# Nanobody substitutions against a Vibrio nucleotidyltransferase domain-containing protein

Target, a nucleotidyltransferase domain-containing protein from Vibrio (possibly a single domain of it): MLNQTRGLDKDGFIENLYSHKNIAPEFQEVVSAVIDSLLSGLPNQIDGIYLYGSVPRGTAVVGRSDLDVSIVLNTPIGQKEKRLFQHLYDTIPKAYPQVSKLDIDPGFLSEVLQPQEKFHWQFWLKHCCCCIWGNDLSIDFPRYKPSSEIAQALNGDLSTFLDQMSLICSSQTGHLAKRHFAFQ

Starting nanobody, numbered sequentially along the chain: QVQLVESGGGLVQAGGSLRLSCAASGRTYGISAMGWFRQAPGKEREFVAVVRGSDGDTDYAHSVKGRFTISRDNAKNTVYLQMNSLKPEDTAVYYCAVNYSPLWYTPPTYWGQGTQVTVSS

The predicted pose of the binder on its target:
């Protein structure tokens, strides 16, 4: 059992290893295209756009990694929004073969900010994402230390959670974390 | 909504200096980067300089490195462009721009109306 580098900083807070600075040049065009497509298709509806997974961690592999997006809308998510996302799932990987697929996890701002989302959406945005457009909600969220509430939100125990923090940046691990955090 | 108010443009002789200012107002908490672009007659709009608010990181077009300096006053949500050693080739409309994205390769979110800079030989 280890030291402060097990996904924790020197003061015991969970590290966020995701940054826009880690996006490799090969992925910059598809990231820009996705931002542009979302803004064009959802005018005035977007509060913020975030990346998670291997691309913002800097471990993405050209042609094999997913592009993983969390998006917060200031309107409820309905059929219009879902049709846009399906269109992008179909078109983005064909136009930008450096990514194998596009994943978008949408949230509604007023629900994201509810207290019951403290260990779900809010933890997710604070520690597993980086904001790439708009209002970075995570600035106002507190930093988290490992806790049973976080482990329960991840559907696992605390020891398993700490081991998985170092793996969350993987596209494969990111899929599992996404299912536990995204929404019901 | 962000509103951008530019100032400081004008006519200057080659070798001279100008300082551009751009103040942002409105929904400024979403601004990740502030910068300048320029467009000469008959040419495409081109990047000049950017400063990012989170870490103060700056970047410049090759053609202006060493002559232009970008800076930001976060308390005033204002970006400045100090332009020294001006050349006739610097003649353009200069546009303030802000981006809600920290990614410099993405299009800016809001644009100013522009201020003319004319450098006479």
């Amino acid at each position: 059992m280890l030291n402060q580098t097990r996904g924790l900083d020197k003061d015991g807070f969970i590290e966020n290893l995701y940054s826009h600075k880690n996006i490799a040049p090969e992925f910059q065009e598809v990231v820009s295209a996705v931002i542009d497509s979302l803004l064009s298709g959802l005018p005035n509806q977007i509060d913020g756009i975030y990346l998670y997974g291997s691309v913002p961690r800097g471990t993405a592999v050209v042609g094999r990694s997913d592009l993983d997006v969390s998006i917060v809308l200031n309107t409820p998510i309905g059929q219009k929004e879902k049709r846009l996302f399906q269109h992008l799932y179909d078109t983005i990987p064909k136009a930008y073969p450096q990514v194998s697929k596009l994943d978008i996890d949408p949230g509604f701002l007023s629900e994201v900010l509810q207290p019951q989302e403290k260990f779900h959406w809010q933890f997710w945005l604070k520690h597993c994402c980086c904001c790439i457009w708009g209002n970075d909600l995570s600035i106002d969220f507190p930093r988290y230390k490992p806790s049973s509430e976080i482990a329960q939100a991840l559907n696992g125990d605390l020891s398993t959670f700490l081991d998985q923090m170092s793996l969350i940046c993987s596209s494969q691990t990111g899929h599992l974390a996404k299912r536990h955090f995204a929404f019901q | 909504q962000v509103q951008l108010v530019e100032s400081g443009g004008g006519l200057v002789q080659a070798g001279g200096s100008l300082r551009l200012s751009c103040a942002a107002s409105g929904r400024t908490y979403g601004i990740s980067a502030m910068g300048w672009f320029r467009q000469a007659p008959g040419k495409e709009r081109e990047f000049v300089a950017v400063v990012r608010g989170s870490d103060g990181d700056t970047d410049y077009a090759h053609s202006v490195k060493g002559r232009f300096t970008i800076s930001r006053d976060n308390a005033k949500n204002t970006v400045y462009l100090q332009m020294n050693s001006l050349k006739p080739e610097d003649t353009a409309v200069y546009y303030c721009a802000v981006n809600y994205s920290p990614l410099w390769y993405t299009p800016p979110t809001y644009w100013g109306q522009g201020t003319q800079v004319t450098v006479s030989s």

All structures and effects described here came from computation, and none was measured in an experiment.

## Y100K

With Y100K in CDR3, the modelled interface deteriorated. The binder's Tyr100 had rested against target Trp133 and Gly134, and its backbone had hydrogen-bonded to that of Gly134. The lysine design could not be placed reliably on the target. A flexible, charged chain is probably a poor replacement for a ring beside tryptophan.

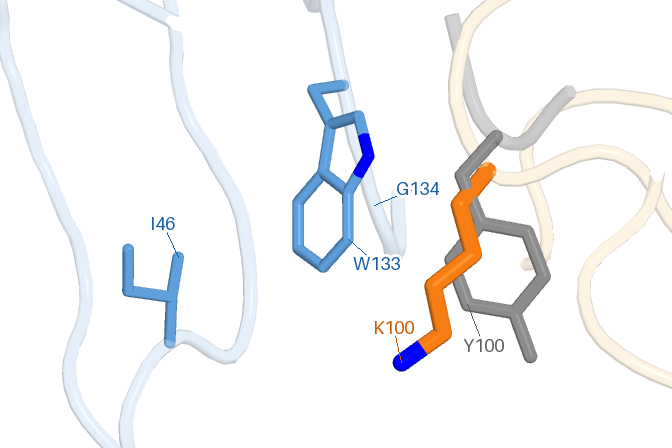
Y100K near target Ile46, Trp133 and Gly134, with the old side chain in gray, the new one in orange and target residues in blue. These views use one predicted model apiece and draw its polar contacts as dashes; the text goes by what most predictions agree on, which may be fewer bonds.

## Y29R

Y29R, in CDR1, improved the modelled interface. Tyrosine had simply leaned on Asn135 in a target loop. Arginine kept that contact, hydrogen-bonded to Asn135 and formed a salt bridge with target Asp140 in a nearby helix. Its long reach and positive charge appeared to suit this polar, acidic patch. The design became the parent sequence, the best so far and the basis for further substitutions.

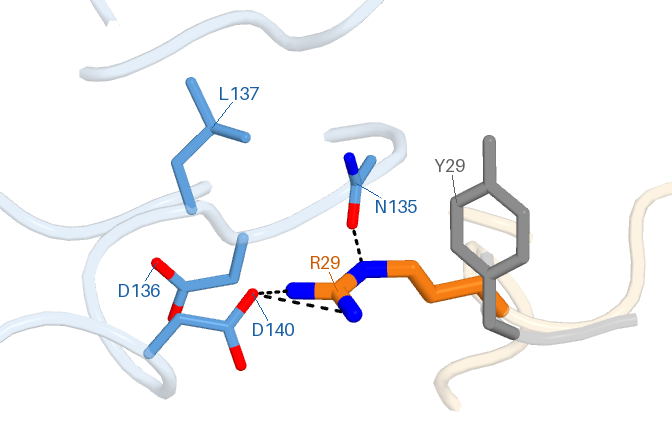
Y29R with target Asn135, Asp136, Leu137 and Asp140.

## D55Y

The modelled interface deteriorated sharply with D55Y. Asp55, in CDR2, had formed a salt bridge with target Lys21, and the tyrosine design had no dependable binding position. Losing the charge or adding a bulky ring could have been responsible, and Asp55 was retained.

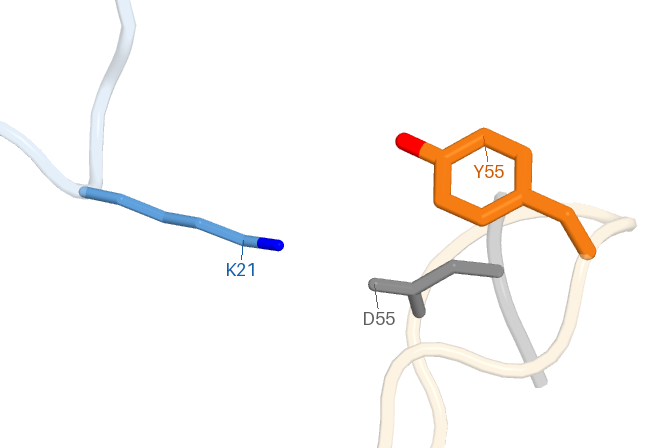
D55Y beside target Lys21.

## S101R

S101R caused a large deterioration in the modelled interface. Ser101, in CDR3, had hydrogen-bonded to the backbone of target Ile132 while lying against Trp133. With arginine, the prediction did not settle on a trustworthy arrangement. A residue this close to the backbone of a target strand probably had little room to grow.

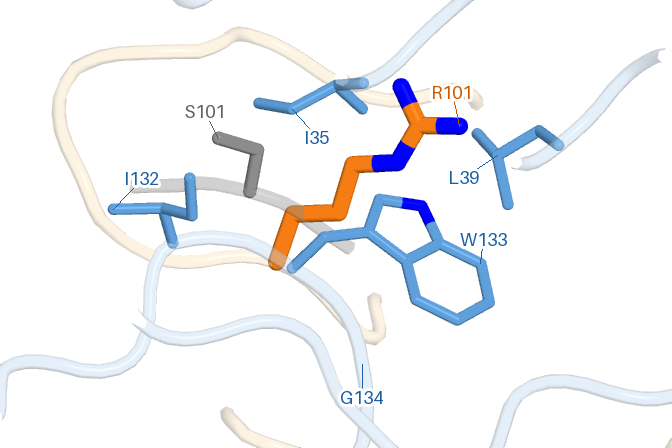
S101R with target Ile35, Leu39, Ile132, Trp133 and Gly134.

## Y100R

Under Y100R, the modelled interface deteriorated relative to the parent sequence. As with lysine, the complex became too uncertain to show what replaced the tyrosine's contacts with target Trp133 and Gly134. Arginine can stack on tryptophan, but here it apparently did not make up for the aromatic ring.

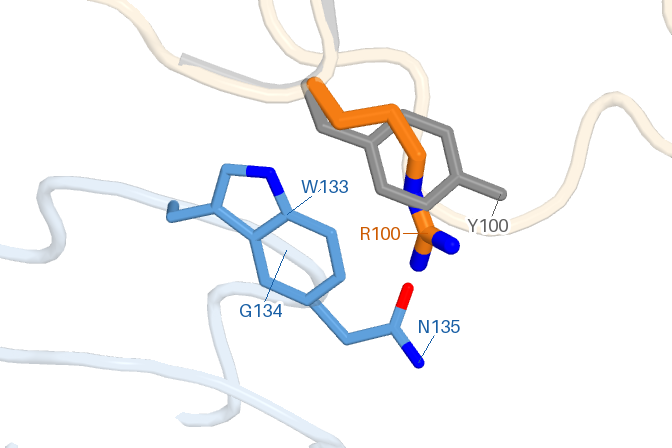
Y100R with target Trp133, Gly134 and Asn135.

## T106V

T106V in CDR3 improved the modelled interface. Threonine had contacted Ser32 on a target helix, and valine reached Ile35 as well. Exchanging a hydroxyl for a methyl group preserves the branched shape and plausibly offered a better partner for isoleucine.

Contacts also changed farther away. The binder's Arg27 gained hydrogen bonds to the backbone of target Ile46 and Asp47, and its Thr109 gained one to target Trp133, while the salt bridge from Asp55 to target Lys21 disappeared. The benefit may therefore have been partly indirect. Val106 joined Arg29 in the parent sequence.

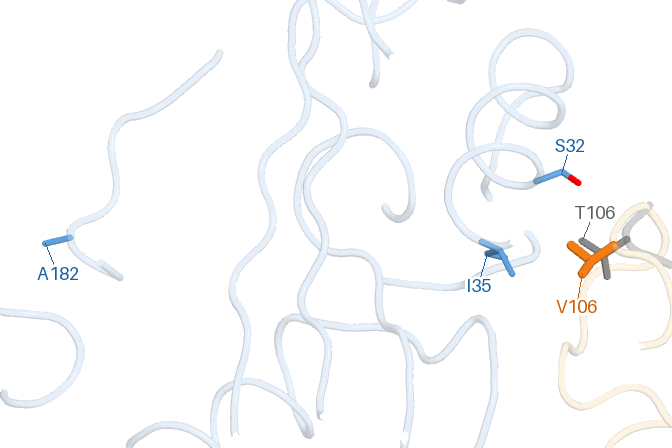
T106V with target Ser32, Ile35 and Ala182.

## Y100A

Y100A made the modelled interface deteriorate. Alanine kept the backbone hydrogen bond to target Gly134 and still touched Trp133, but no longer packed against Gly134. The hydrogen bonds that binder Arg27 and Thr109 had just gained were lost. This suggested that the tyrosine ring both covered target surface and helped position other binder residues.

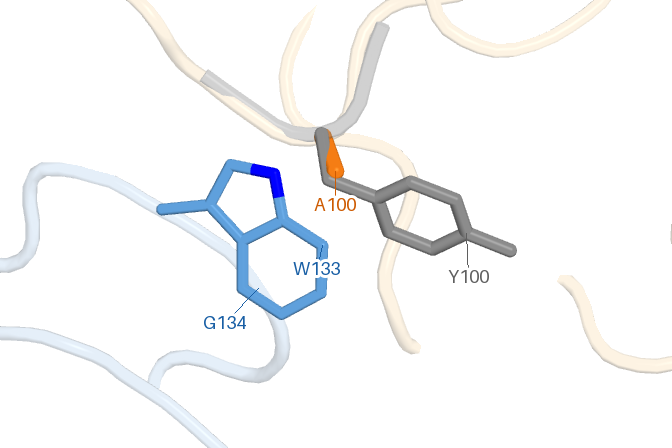
Y100A with target Trp133 and Gly134.

## Y105F

A deterioration of the modelled interface followed Y105F in CDR3. Tyr105 had lain against target Gln28, whereas phenylalanine touched Gln28, Val31 and Ser32 along the same helix, and the nanobody shifted on the target. A wider set of local contacts was thus no guarantee of a better design. The hydroxyl may have favored the original placement, although no hydrogen bond from it was identified.

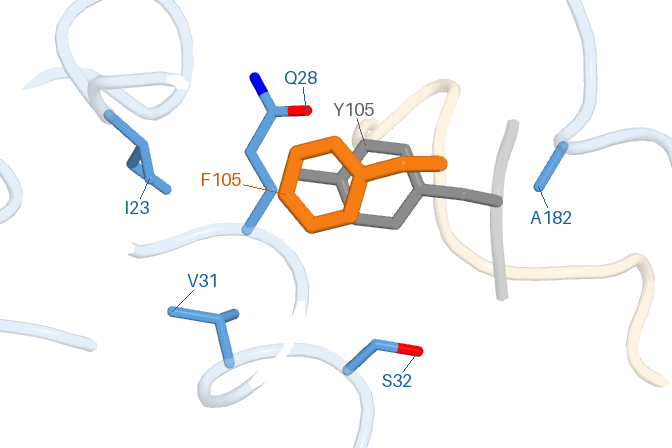
Y105F with target Ile23, Gln28, Val31, Ser32 and Ala182.

## W104P+P108Y

Together, the CDR3 substitutions W104P+P108Y improved the modelled interface. Trp104 had only grazed target Gln28, and Pro104 made no lasting contact. Position 108 had no consistent contact as either proline or tyrosine, and binder Thr109 lost its hydrogen bond to target Trp133.

The contacts did not explain the gain. Relocating a proline might have changed the loop's preferred shape, but neither substitution was tested alone. Both were carried into the parent sequence.

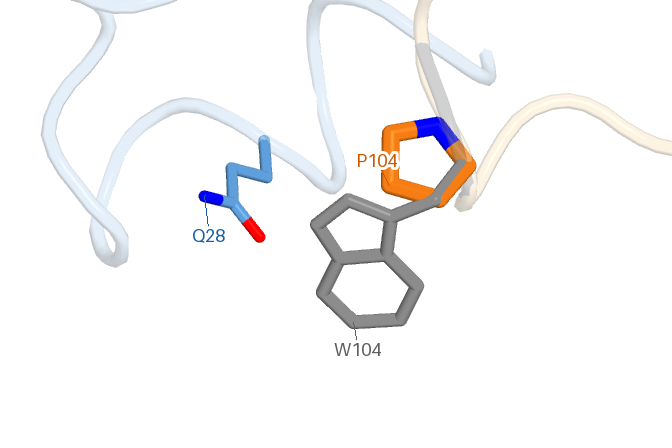
W104P near target Gln28.

## Y100R+V106A

With Y100R+V106A, the modelled interface deteriorated greatly. This time Arg100 held the tyrosine's contacts with target Trp133 and Gly134, including the backbone hydrogen bond. Ala106 brushed target Ser32 and Ile35, as valine by then did in the parent sequence.

The visible loss was at binder Arg27, which gave up its hydrogen bonds to target Ile46 and Asp47 and its packing against Trp133. Y100R had already been unfavorable in an earlier parent sequence, so the cost of V106A remained unknown.

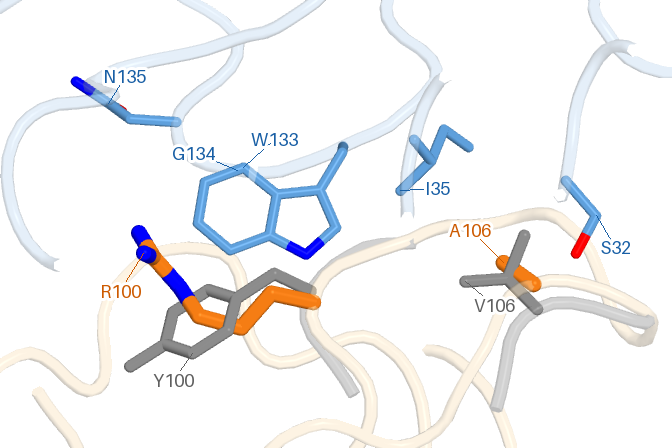
Y100R+V106A with target Ser32, Ile35, Trp133, Gly134 and Asn135.

## Y105A

The modelled interface deteriorated on introducing Y105A. The contact between tyrosine and target Gln28 vanished, and the backbone of Ala105 hydrogen-bonded to target Ser32 instead. That bond apparently did not compensate for removing a large side chain from the face of the helix.

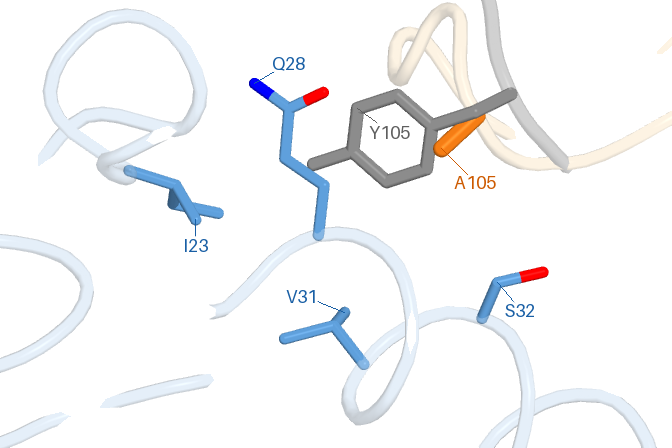
Y105A with target Ile23, Gln28, Val31 and Ser32.

## P107L

P107L left the modelled interface essentially unchanged. Pro107, in CDR3, had made only a glancing contact with target Ser32, and leucine had no persistent partner. Elsewhere, binder Arg27 came to rest against target Asp47 and binder Tyr108 against target Leu39, without a net benefit. The position seemed peripheral, and the parent sequence kept proline.

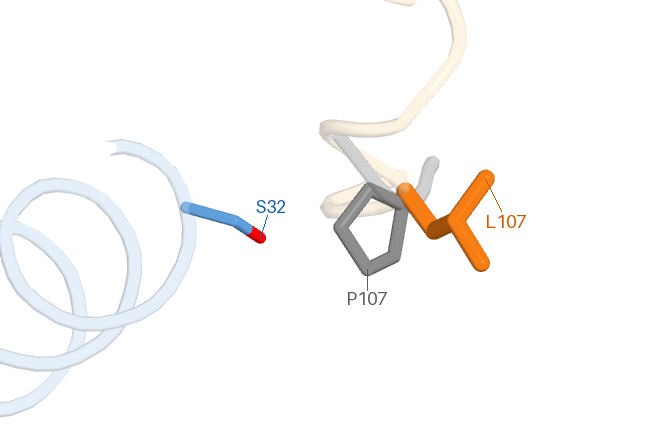
P107L near target Ser32.

## L103Q+Y105K

L103Q+Y105K brought a severe deterioration of the modelled interface. Leu103, in CDR3, had nestled against target His20 and Ile132, and glutamine traded that packing for a hydrogen bond to the His20 backbone. Lys105, like alanine, lost target Gln28 and formed a backbone hydrogen bond to Ser32. The new polar contacts probably could not replace the lost packing, though the effect could not be divided between the substitutions.

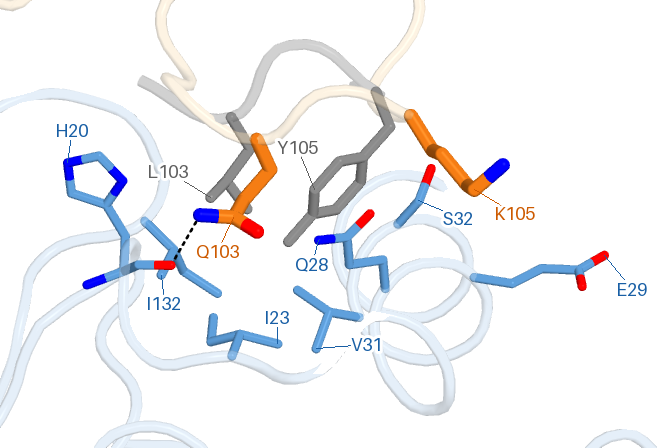
L103Q+Y105K with target His20, Ile23, Gln28, Glu29, Val31, Ser32 and Ile132.

## Y105N

For Y105N, the modelled interface deteriorated. Asparagine also exchanged the packing on target Gln28 for a backbone hydrogen bond to Ser32. Since neither a small polar side chain nor phenylalanine matched tyrosine, the position seemed to prefer the ring and hydroxyl together.

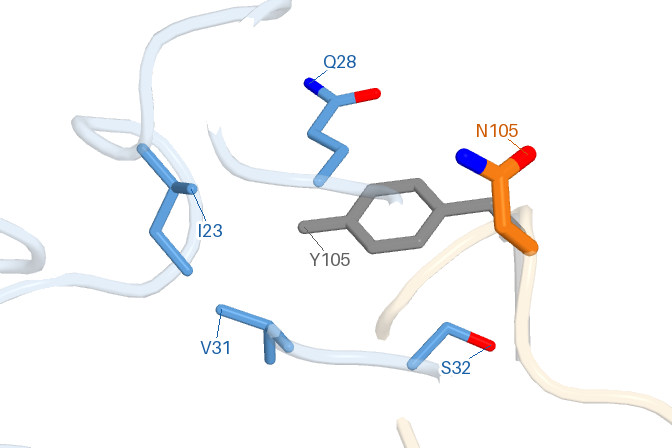
Y105N with target Ile23, Gln28, Val31 and Ser32.

## R29Y+V106T

R29Y+V106T restored two starting residues, and the modelled interface deteriorated markedly. Tyr29 still lay against target Asn135 but lacked arginine's hydrogen bond to it and the salt bridge to Asp140. Thr106 packed against target Ser32 and lost valine's light touch on Ile35. The result agreed with the earlier separate gains and showed that Pro104 and Tyr108 had not made this pair dispensable.

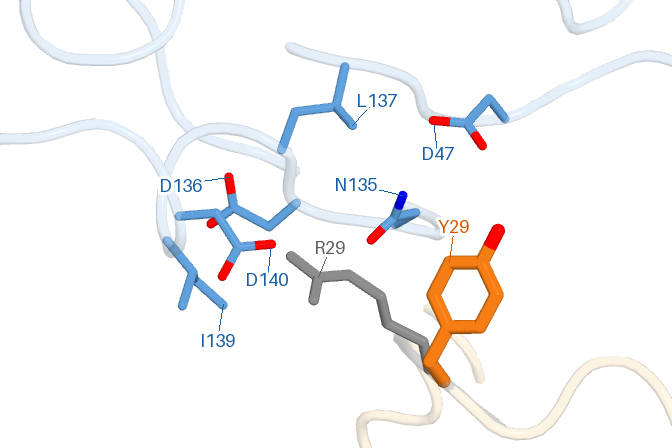
R29Y with target Asp47, Asn135, Asp136, Leu137, Ile139 and Asp140.

## S101P+P102V

The modelled interface deteriorated heavily with S101P+P102V in CDR3. Ser101 had hydrogen-bonded to the backbone of target Ile132, and Pro102 had fitted against target His20 and Ile132. No reliable complex emerged for the new design. Proline at 101 removes the serine hydroxyl and backbone NH, while valine at 102 relaxes a backbone constraint, so either could have disturbed the fit to the strand.

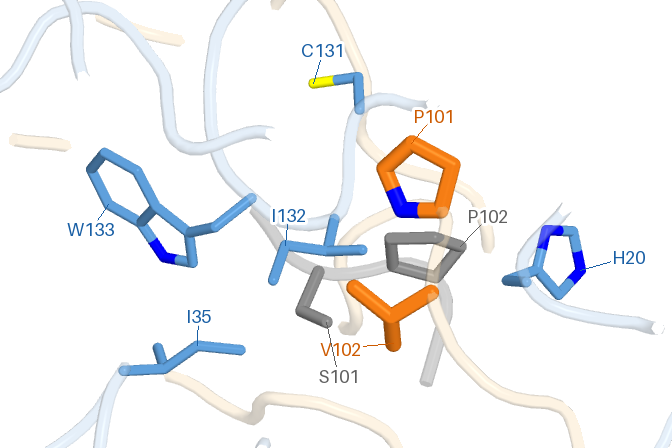
S101P+P102V with target His20, Ile35, Cys131, Ile132 and Trp133.

## G30H+P102L

Combining G30H in CDR1 with P102L in CDR3 made the modelled interface deteriorate substantially. Gly30 had skimmed target Gly134 and Asn135, and Pro102 had sat against His20 and Ile132. The nanobody's placement was uncertain after the change. Both substitutions added bulk close to the target, making crowding plausible, but neither could be singled out.

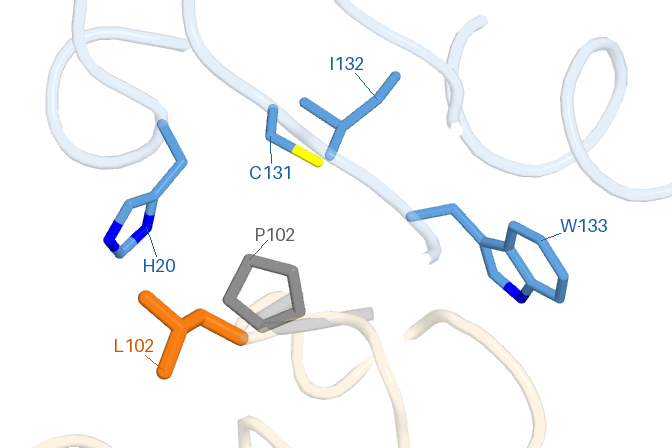
P102L with target His20, Cys131, Ile132 and Trp133.

## G30L

G30L alone produced a large deterioration in the modelled interface. Leucine packed against target Asn135, where glycine had made only slight contact, and binder Asp57 gained a salt bridge with target Lys21. However, binder Arg27 lost its hydrogen bonds to target Ile46 and Asp47 and its contact with Trp133. Glycine's small size or backbone freedom probably let CDR1 lie close to the target, which would also fit the histidine design.

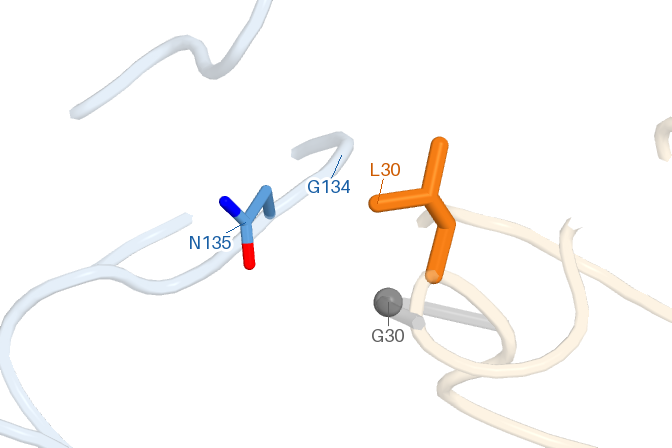
G30L with target Gly134 and Asn135.

## Final sequence

The best design overall carried Y29R+W104P+T106V+P108Y. Its modelled interface was confidently predicted and greatly improved over that of the starting nanobody.

Final nanobody: QVQLVESGGGLVQAGGSLRLSCAASGRTRGISAMGWFRQAPGKEREFVAVVRGSDGDTDYAHSVKGRFTISRDNAKNTVYLQMNSLKPEDTAVYYCAVNYSPLPYVPYTYWGQGTQVTVSS

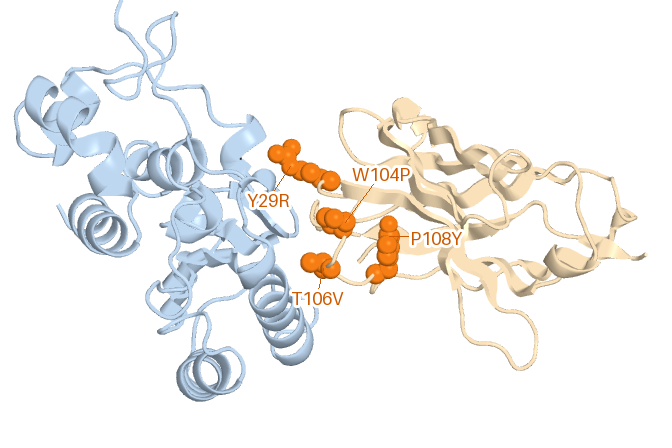
The whole final complex, with the target in pale blue, the binder in pale orange and side chains that differ from the start as orange spheres.

## What the predictions favored

The interface centered on the target stretch from Ile132 to Asn135. Against it, the predictions favored an aromatic Tyr100 on target Trp133 and Gly134, and a small Ser101 hydrogen-bonding to the Ile132 backbone. Binder Pro102 and Leu103 supplied nonpolar packing on target His20 and Ile132, although they were only ever replaced alongside other substitutions. Along the target helix, tyrosine was preferred at binder position 105, facing Gln28, and valine over threonine at 106, near Ser32 and Ile35.

In CDR1, the predictions favored a long, positive Arg29 reaching target Asn135 and Asp140, followed by glycine at 30. Binder Arg27 was never substituted, but its hydrogen bonds to the target backbone at Ile46 and Asp47 were lost in several poorer designs. In the final model, binder Tyr110 also lay against target Trp133, and framework Gln1 hydrogen-bonded to target Asn44. Pro104 and Tyr108 helped as a pair without steady target contacts.

The predictions argued against bulk at binder positions 30 and 101, tyrosine in place of Asp55, and the tested replacements of Tyr100 and Tyr105. New contacts that came at the expense of this packing or of the Arg27 hydrogen bonds were not favored.